# A nanobody at the helices of a Bacillales HTH protein

An alanine at the end of a helix offers a binder little more than a methyl group and its own backbone. One such alanine, on an HTH domain-containing protein from Bacillales, lay among the aromatic rings of the starting nanobody.

Target sequence: MSKKLFSNAEIQKLKQNPNVRNVSPRTSTYSNAFRHIFVARYLAGELPRAIFEAHHFDVTILGIKRVEQCASRWKKAYEKTVL

Starting nanobody: QVQLVESGGGLVQAGGSLRLSCAASGFTEPPIVMRWYRQAPGKEREWVAAIFIIDGSTYYADSVKGRFTISRDNAKNTVYLQMNSLKPEDTAVYYCNVLYKGDNKGLYDYWGQGTQVTVSA

Predicted complex (target, then binder):
């Protein structure tokens, strides 16, 4: 199943977040700084939803599936770098 | 034969302090992160604090920030949780957790058995 598309209103709200690098109807990308902070807090034990919310994301816009996929991908990237 | 043994739990009055210990043994190399979690009756287990072994960096849940301090003994594989200004809502079983490098496929969690902390009003 493909991820939910972002509406124009949702795109504009996401663009206001300084941690967003780019956003389109199908994709969102994030700054390197945010991804580094995210992985540290995730490995420390915080839940992905809580980390996104602490950085002023509305998880109802992103969707929990997208949030969890980010966590999985960024943890895997970390493992390849340090392991 | 990895083992994590928690100790230091008990009954304490609100406003009091406790220090929990977690002794880790059976690891062939240092863990990546040592963590504390807690679980109150009828609630989901929640993360409390963590310390990264390589650089000593620490992280805390908002609910305990400023009251709890995680630390480790550099000479031992032992992690501590100093709990100050305890509140009744801190009542839970506290679990030590270690994030450890497994084979070359990823990171794995190891859990202790838990130690009870009870904070009376």
């Amino acid at each position: 199943m493909s991820k939910k598309l972002f509406s124009n209103a949702e795109i504009q709200k996401l663009k206001q977040n300084p941690n967003v690098r780019n956003v389109s109807p199908r994709t969102s990308t994030y700054s390197n700084a945010f991804r580094h902070i995210f992985v540290a807090r995730y490995l420390a034990g915080e839940l992905p939803r809580a980390i996104f919310e602490a950085h002023h994301f509305d998880v109802t816009i992103l969707g929990i599936k997208r949030v969890e996929q980010c966590a999985s991908r960024w943890k895997k990237a970390y493992e390849k770098t340090v392991l | 034969q990895v083992q994590l043994v928690e100790s230091g739990g008990g009954l304490v009055q609100a406003g009091g302090s406790l220090r929990l210990s977690c002794a880790a043994s059976g690891f062939t190399e240092p863990p990546i992160v040592m963590r504390w979690y807690r679980q109150a009756p009828g609630k989901e287990r929640e993360w409390v604090a963590a310390i990264f072994i390589i650089d000593g960096s620490t992280y805390y849940a908002d609910s305990v920030k400023g009251r709890f301090t995680i630390s480790r003994d550099n000479a031992k594989n032992t992690v501590y949780l100093q709990m100050n200004s305890l509140k009744p809502e801190d009542t839970a079983v506290y679990y030590c957790n270690v994030l450890y490098k497994g084979d070359n496929k990823g990171l794995y969690d190891y859990w202790g058995q838990g130690t009870q902390v009870t904070v009376s009003a």

All structures and binding outcomes here were computed predictions, and none was measured in an experiment. Numbering is sequential along each chain and follows no antibody scheme. Every mutation was made in the nanobody, on the best design so far (the working design), and only improvements were carried forward.

## CDR3 and the target's C-terminus

The first design combined L99V and K101Y in CDR3, and predicted binding was greatly reduced. Binder L99 had rested against target L43, and binder K101 against target L83. The variant could not be placed reliably, so neither the shorter valine nor the uncharged tyrosine could be singled out.

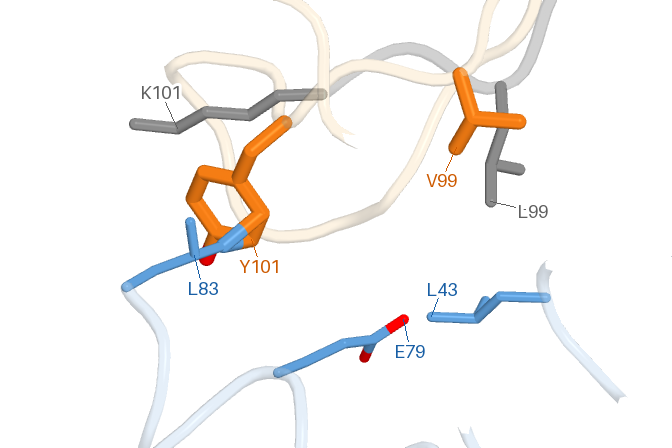
L99V and K101Y, with old side chains in gray, new ones in orange and target L43, E79 and L83 in blue. Each close-up shows one of several predicted models, with close polar atoms joined by dashes; some don't hold up in repeat predictions, and the text doesn't count them.

With K101R and K105G, predicted binding was essentially unchanged. The arginine lay against target V82 instead of L83, while the glycine grazed target E79, replacing a lysine with no lasting contact.

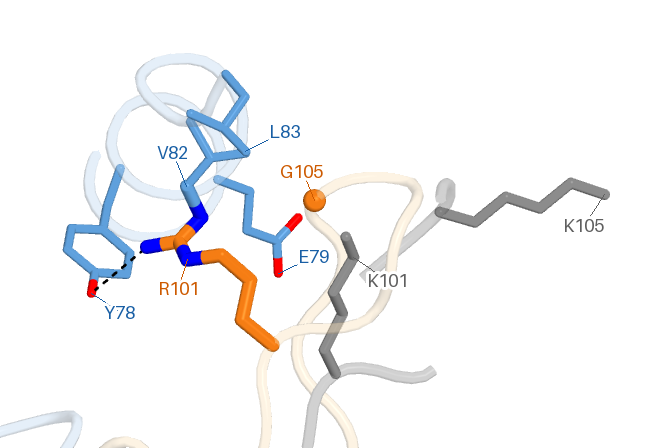
K101R and K105G beside target Y78, E79, V82 and L83.

Pairing K105G with G106R also left predicted binding about the same. Both new residues only brushed target E79. The backbone of binder L107 gained a hydrogen bond to that glutamate, without evident benefit.

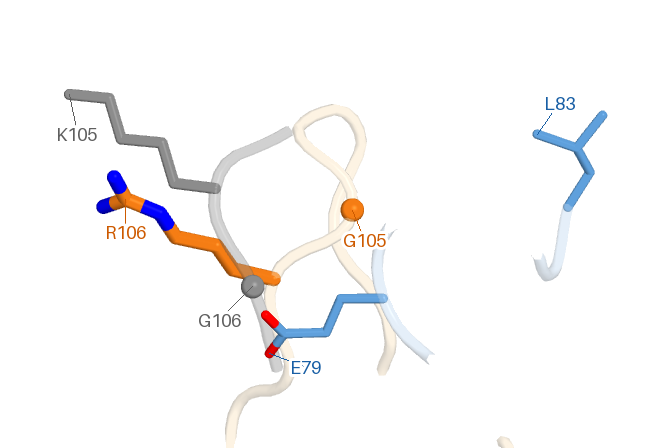
K105G and G106R near target E79 and L83.

## Around target L43 and A44

R35K in CDR1 and Y59W in CDR2 made the modelled interface deteriorate sharply. Binder R35 had hydrogen-bonded to the backbone of target L43, and binder Y59 had covered target R41 and A44. No dependable binding geometry remained. Lysine may have lacked arginine's reach, or tryptophan may have fitted poorly.

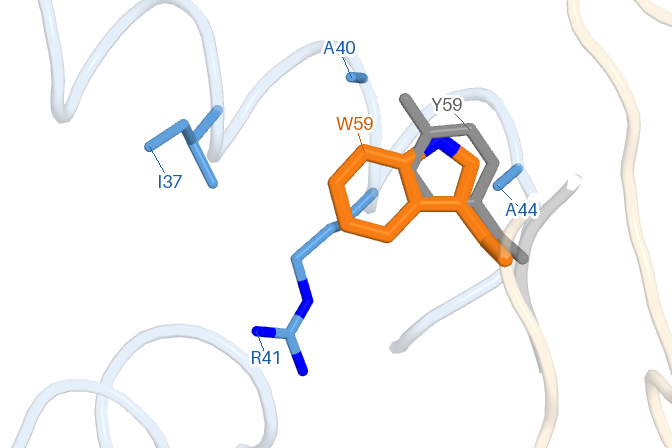
Y59W with target I37, A40, R41 and A44.

F52Y in CDR2 and L107Y in CDR3 reduced predicted binding. Binder F52 had sat on target A40, L43 and A44, and binder L107 against target E79. With both tyrosines present, the nanobody's placement became uncertain, leaving the cause unresolved.

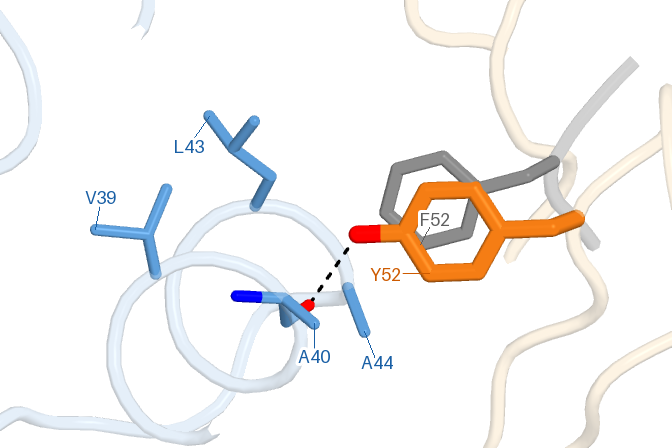
F52Y with target V39, A40, L43 and A44.

I32V in CDR1 and F52W improved predicted binding, and both entered the working design. Binder residue 32 only skimmed target Y78, before and after. The tryptophan kept contact with target A40 and L43, exchanged A44 for Y78, and hydrogen-bonded to the A40 backbone. An indole offers a broader face than phenylalanine and an NH donor, which plausibly helped, although neither mutation was tested alone.

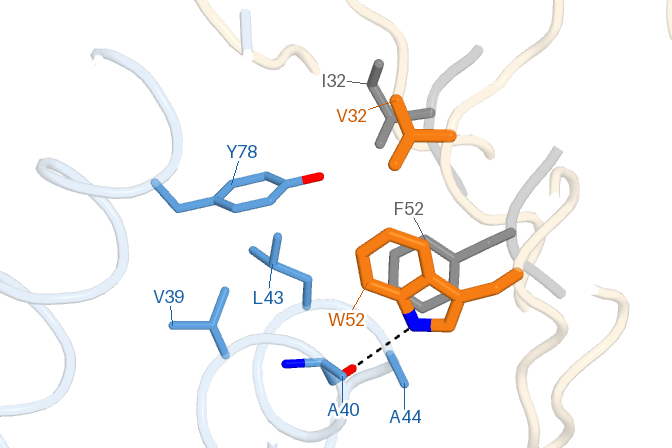
I32V and F52W with target V39, A40, L43, A44 and Y78.

After V33L in CDR1 and A50I in CDR2, the modelled interface deteriorated severely. Binder V33 had lightly touched target L43 and A44, and binder A50 had sat directly against A44. The variant found no convincing position, perhaps because larger side chains crowded this close approach.

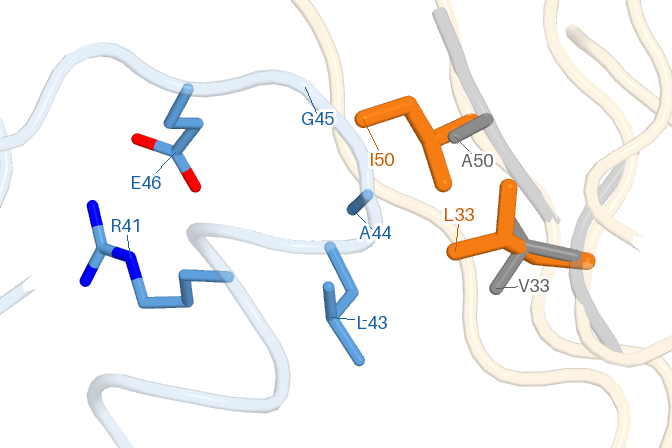
V33L and A50I, overlaid on the earlier design's pose, near target L43, A44 and G45.

Combining A50I with L107I greatly reduced predicted binding as well. Binder L107 by then lay against target L43, Y78, E79 and L83, but the variant had no reliable placement. The shared A50I again suggested crowding at target A44, though isoleucine's different branching at position 107 could also have mattered.

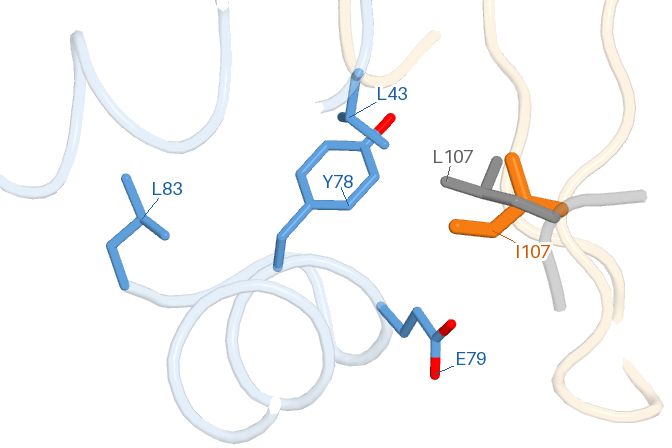
L107I among target L43, Y78, E79 and L83.

## Between target Y78 and L43

K101R and K105G were then applied to the current working design, and the modelled interface improved, so both were kept. Binder K101 had leaned on target L83. The arginine instead lay against target Y78 and V82 and hydrogen-bonded to Y78 and the E79 backbone, as its multiple donors allow. The glycine only grazed target E79. Because this pair had earlier made no difference, its benefit apparently depended on I32V, F52W or both.

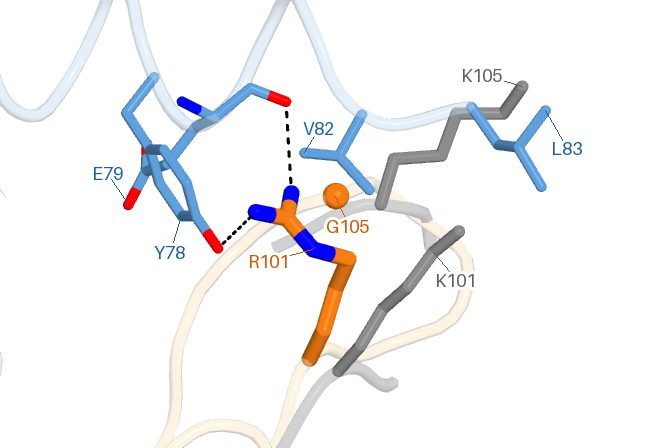
K101R and K105G with target Y78, E79, V82 and L83.

R35P with L99M reduced predicted binding steeply. Both original residues had engaged target L43, the arginine by a hydrogen bond and the leucine by packing, and no trustworthy arrangement survived. Proline cannot donate that bond and may also have distorted the binder's strand.

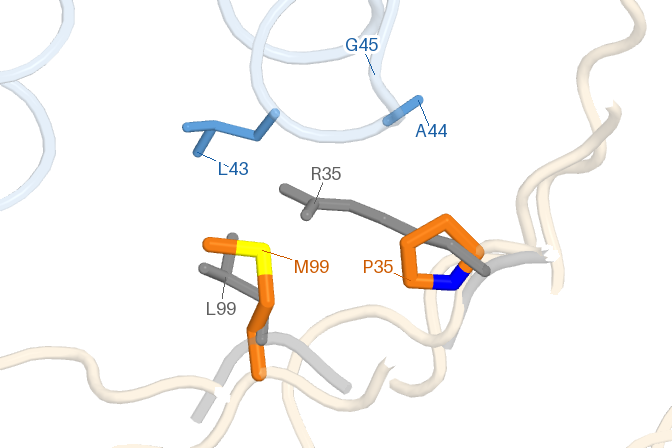
R35P and L99M, superimposed on the earlier design's pose, beside target L43, A44 and G45.

Under Y59R and L99Y, the modelled interface deteriorated greatly. The nanobody could no longer be positioned with confidence. Arginine may have been repelled by target R41, where binder Y59 had rested, or the new tyrosine may have been too bulky beside target L43.

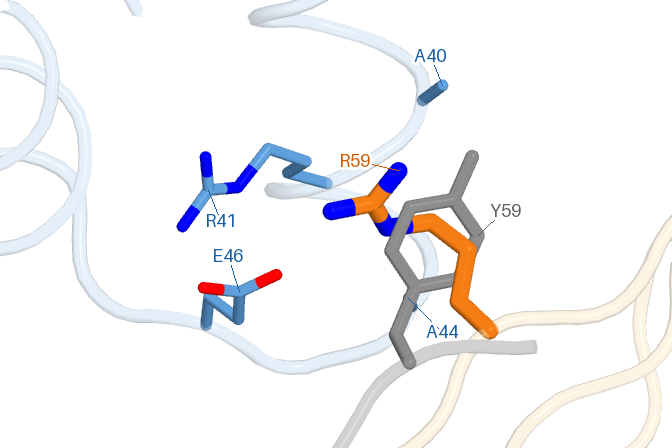
Y59R near target A40, R41, A44 and E46.

L99M and G105S together reduced predicted binding. Methionine still met target L43, and serine brushed target E79 and L83, but binder R101 lost its hydrogen bond and packing with target Y78. The cost may therefore have arisen indirectly, through a shift in CDR3.

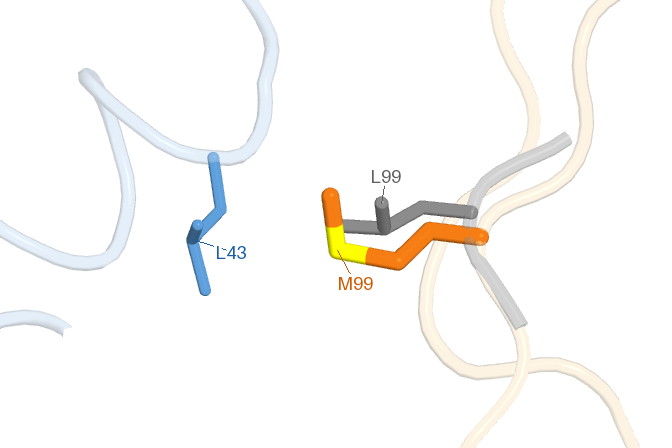
L99M beside target L43.

For R35P with G105L, predicted binding was sharply reduced. Binder G105 had made only glancing contact with target E79, whereas binder R35 had held the backbone of target L43. Like every design that replaced this arginine, it lacked a reliable placement, suggesting that the hydrogen bond mattered, although R35 was never mutated alone.

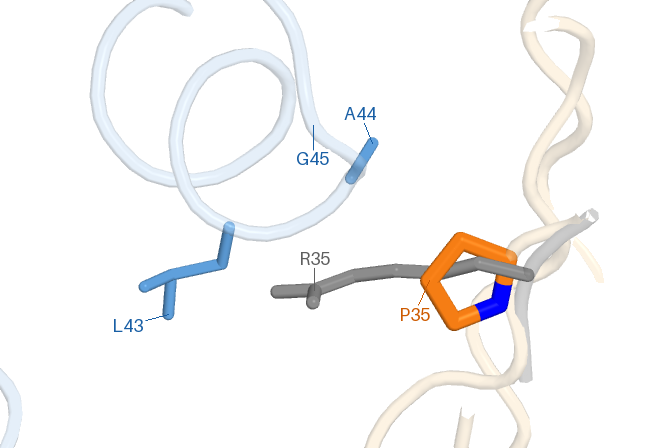
R35P, laid over the earlier design's pose, with target L43, A44 and G45.

V33Y and G105R caused the modelled interface to deteriorate. The tyrosine settled on target L43 and A44 and hydrogen-bonded to the A40 backbone, while the arginine met target E79 and bonded to the K80 backbone. However, binder W52 lost its own bond to target A40 and its packing on L43, and binder R101 lost its bond to target Y78. The new contacts seemed to displace more useful ones.

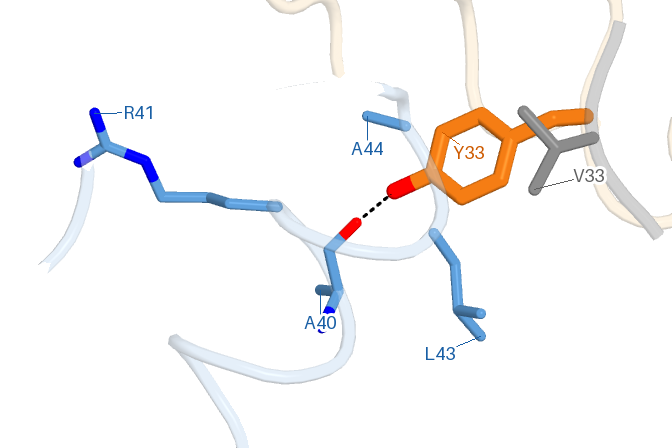
V33Y with target A40, R41, L43 and A44.

## Target E79 and the edges of the interface

P31I in CDR1 and G106K in CDR3 improved predicted binding and joined the working design. Binder residue 31 made no lasting contact in either form. The lysine lay against target E79, which glycine had only skimmed. Opposite charges may have helped, but arginine here had brought no gain in an earlier combination, and an indirect effect of removing the proline remained possible.

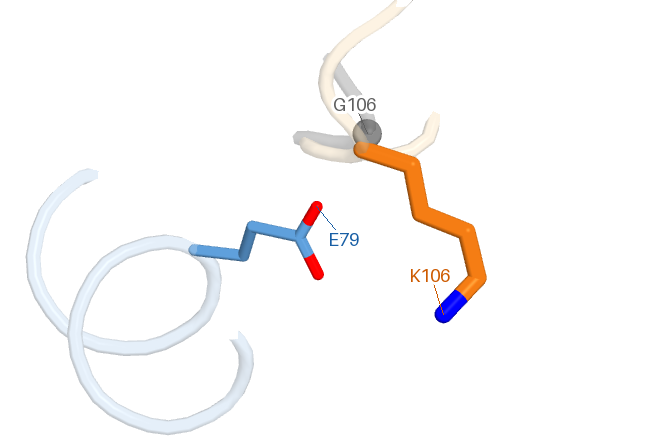
G106K beside target E79.

With V33F and Y59D, the modelled interface deteriorated drastically. No credible placement emerged. Phenylalanine added bulk where valine had just reached target L43 and A44, and aspartate removed the ring covering target R41 and A44. A charge complementary to R41 was evidently not enough to compensate.

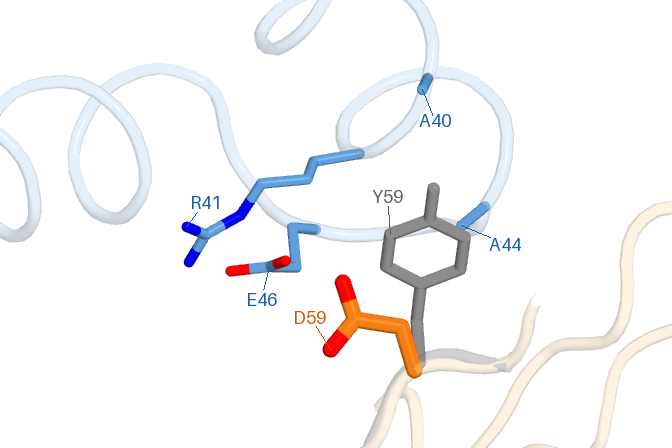
Y59D, overlaid on the earlier design's pose, near target A40, R41, A44 and E46.

N104R and L107G, both in CDR3, greatly reduced predicted binding. Binder N104 had merely brushed target L83, but binder L107 had nestled among target L43, K75, Y78 and E79, with its backbone bonded to E79. Losing that leucine was the likelier reason the variant found no dependable position.

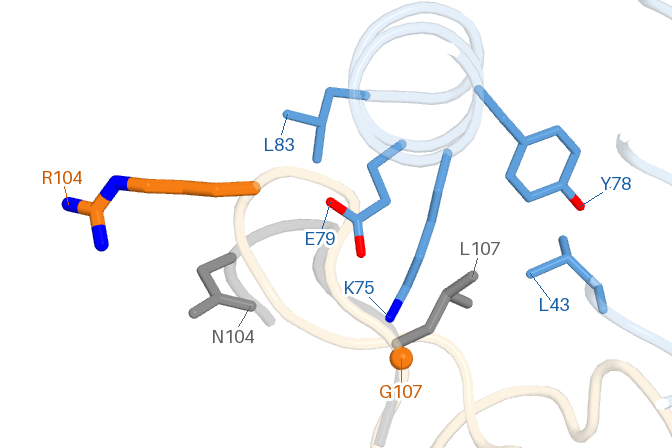
N104R and L107G, superimposed on the earlier design's pose, with target L43, K75, Y78, E79 and L83.

V32L with L107M reduced predicted binding. Binder residue 32 still grazed target Y78, and methionine retained the contacts of binder L107, so the mutated positions explained little. Binder W52, however, lost its packing against target Y78, suggesting a subtly altered fit.

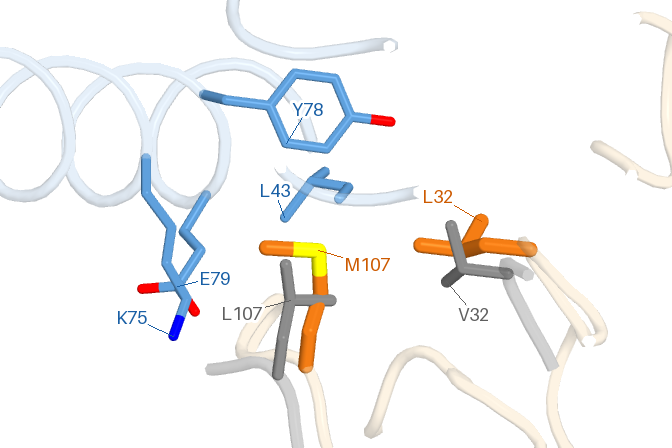
V32L and L107M with target L43, K75, Y78 and E79.

## The interface as a whole

The best design carried P31I, I32V, F52W, K101R, K105G and G106K. Its predicted binding was greatly improved over the start, and its interface was modelled with moderate confidence.

Final nanobody: QVQLVESGGGLVQAGGSLRLSCAASGFTEPIVVMRWYRQAPGKEREWVAAIWIIDGSTYYADSVKGRFTISRDNAKNTVYLQMNSLKPEDTAVYYCNVLYRGDNGKLYDYWGQGTQVTVSA

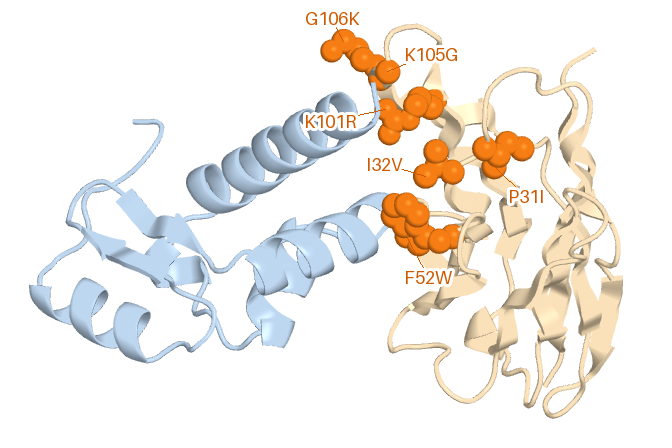
The final complex, with the target in pale blue, the binder in pale orange and side chains that differ from the start as orange spheres.

Around target A40 to A44, the predictions favored close packing and hydrogen bonds to the backbone. Binder R35, framework W47 and W52 bonded to target L43, A44 and A40, respectively. A small binder A50 and an aromatic Y59 covered target A44, while binder L99 met target L43.

Toward the target's C-terminus, they favored leucine at binder position 107, spanning target L43 and the helix bearing Y78. Beside it were a glycine at 105 and long basic side chains, with binder K106 against target E79 and binder R101 reaching target V82 and the E79 backbone.

The predictions disfavored designs that added bulk at binder positions 33 or 50, replaced R35, Y59, L99 or L107, or gained contacts at the expense of W52. Because mutations always came in pairs, each of these single-position preferences remained an inference.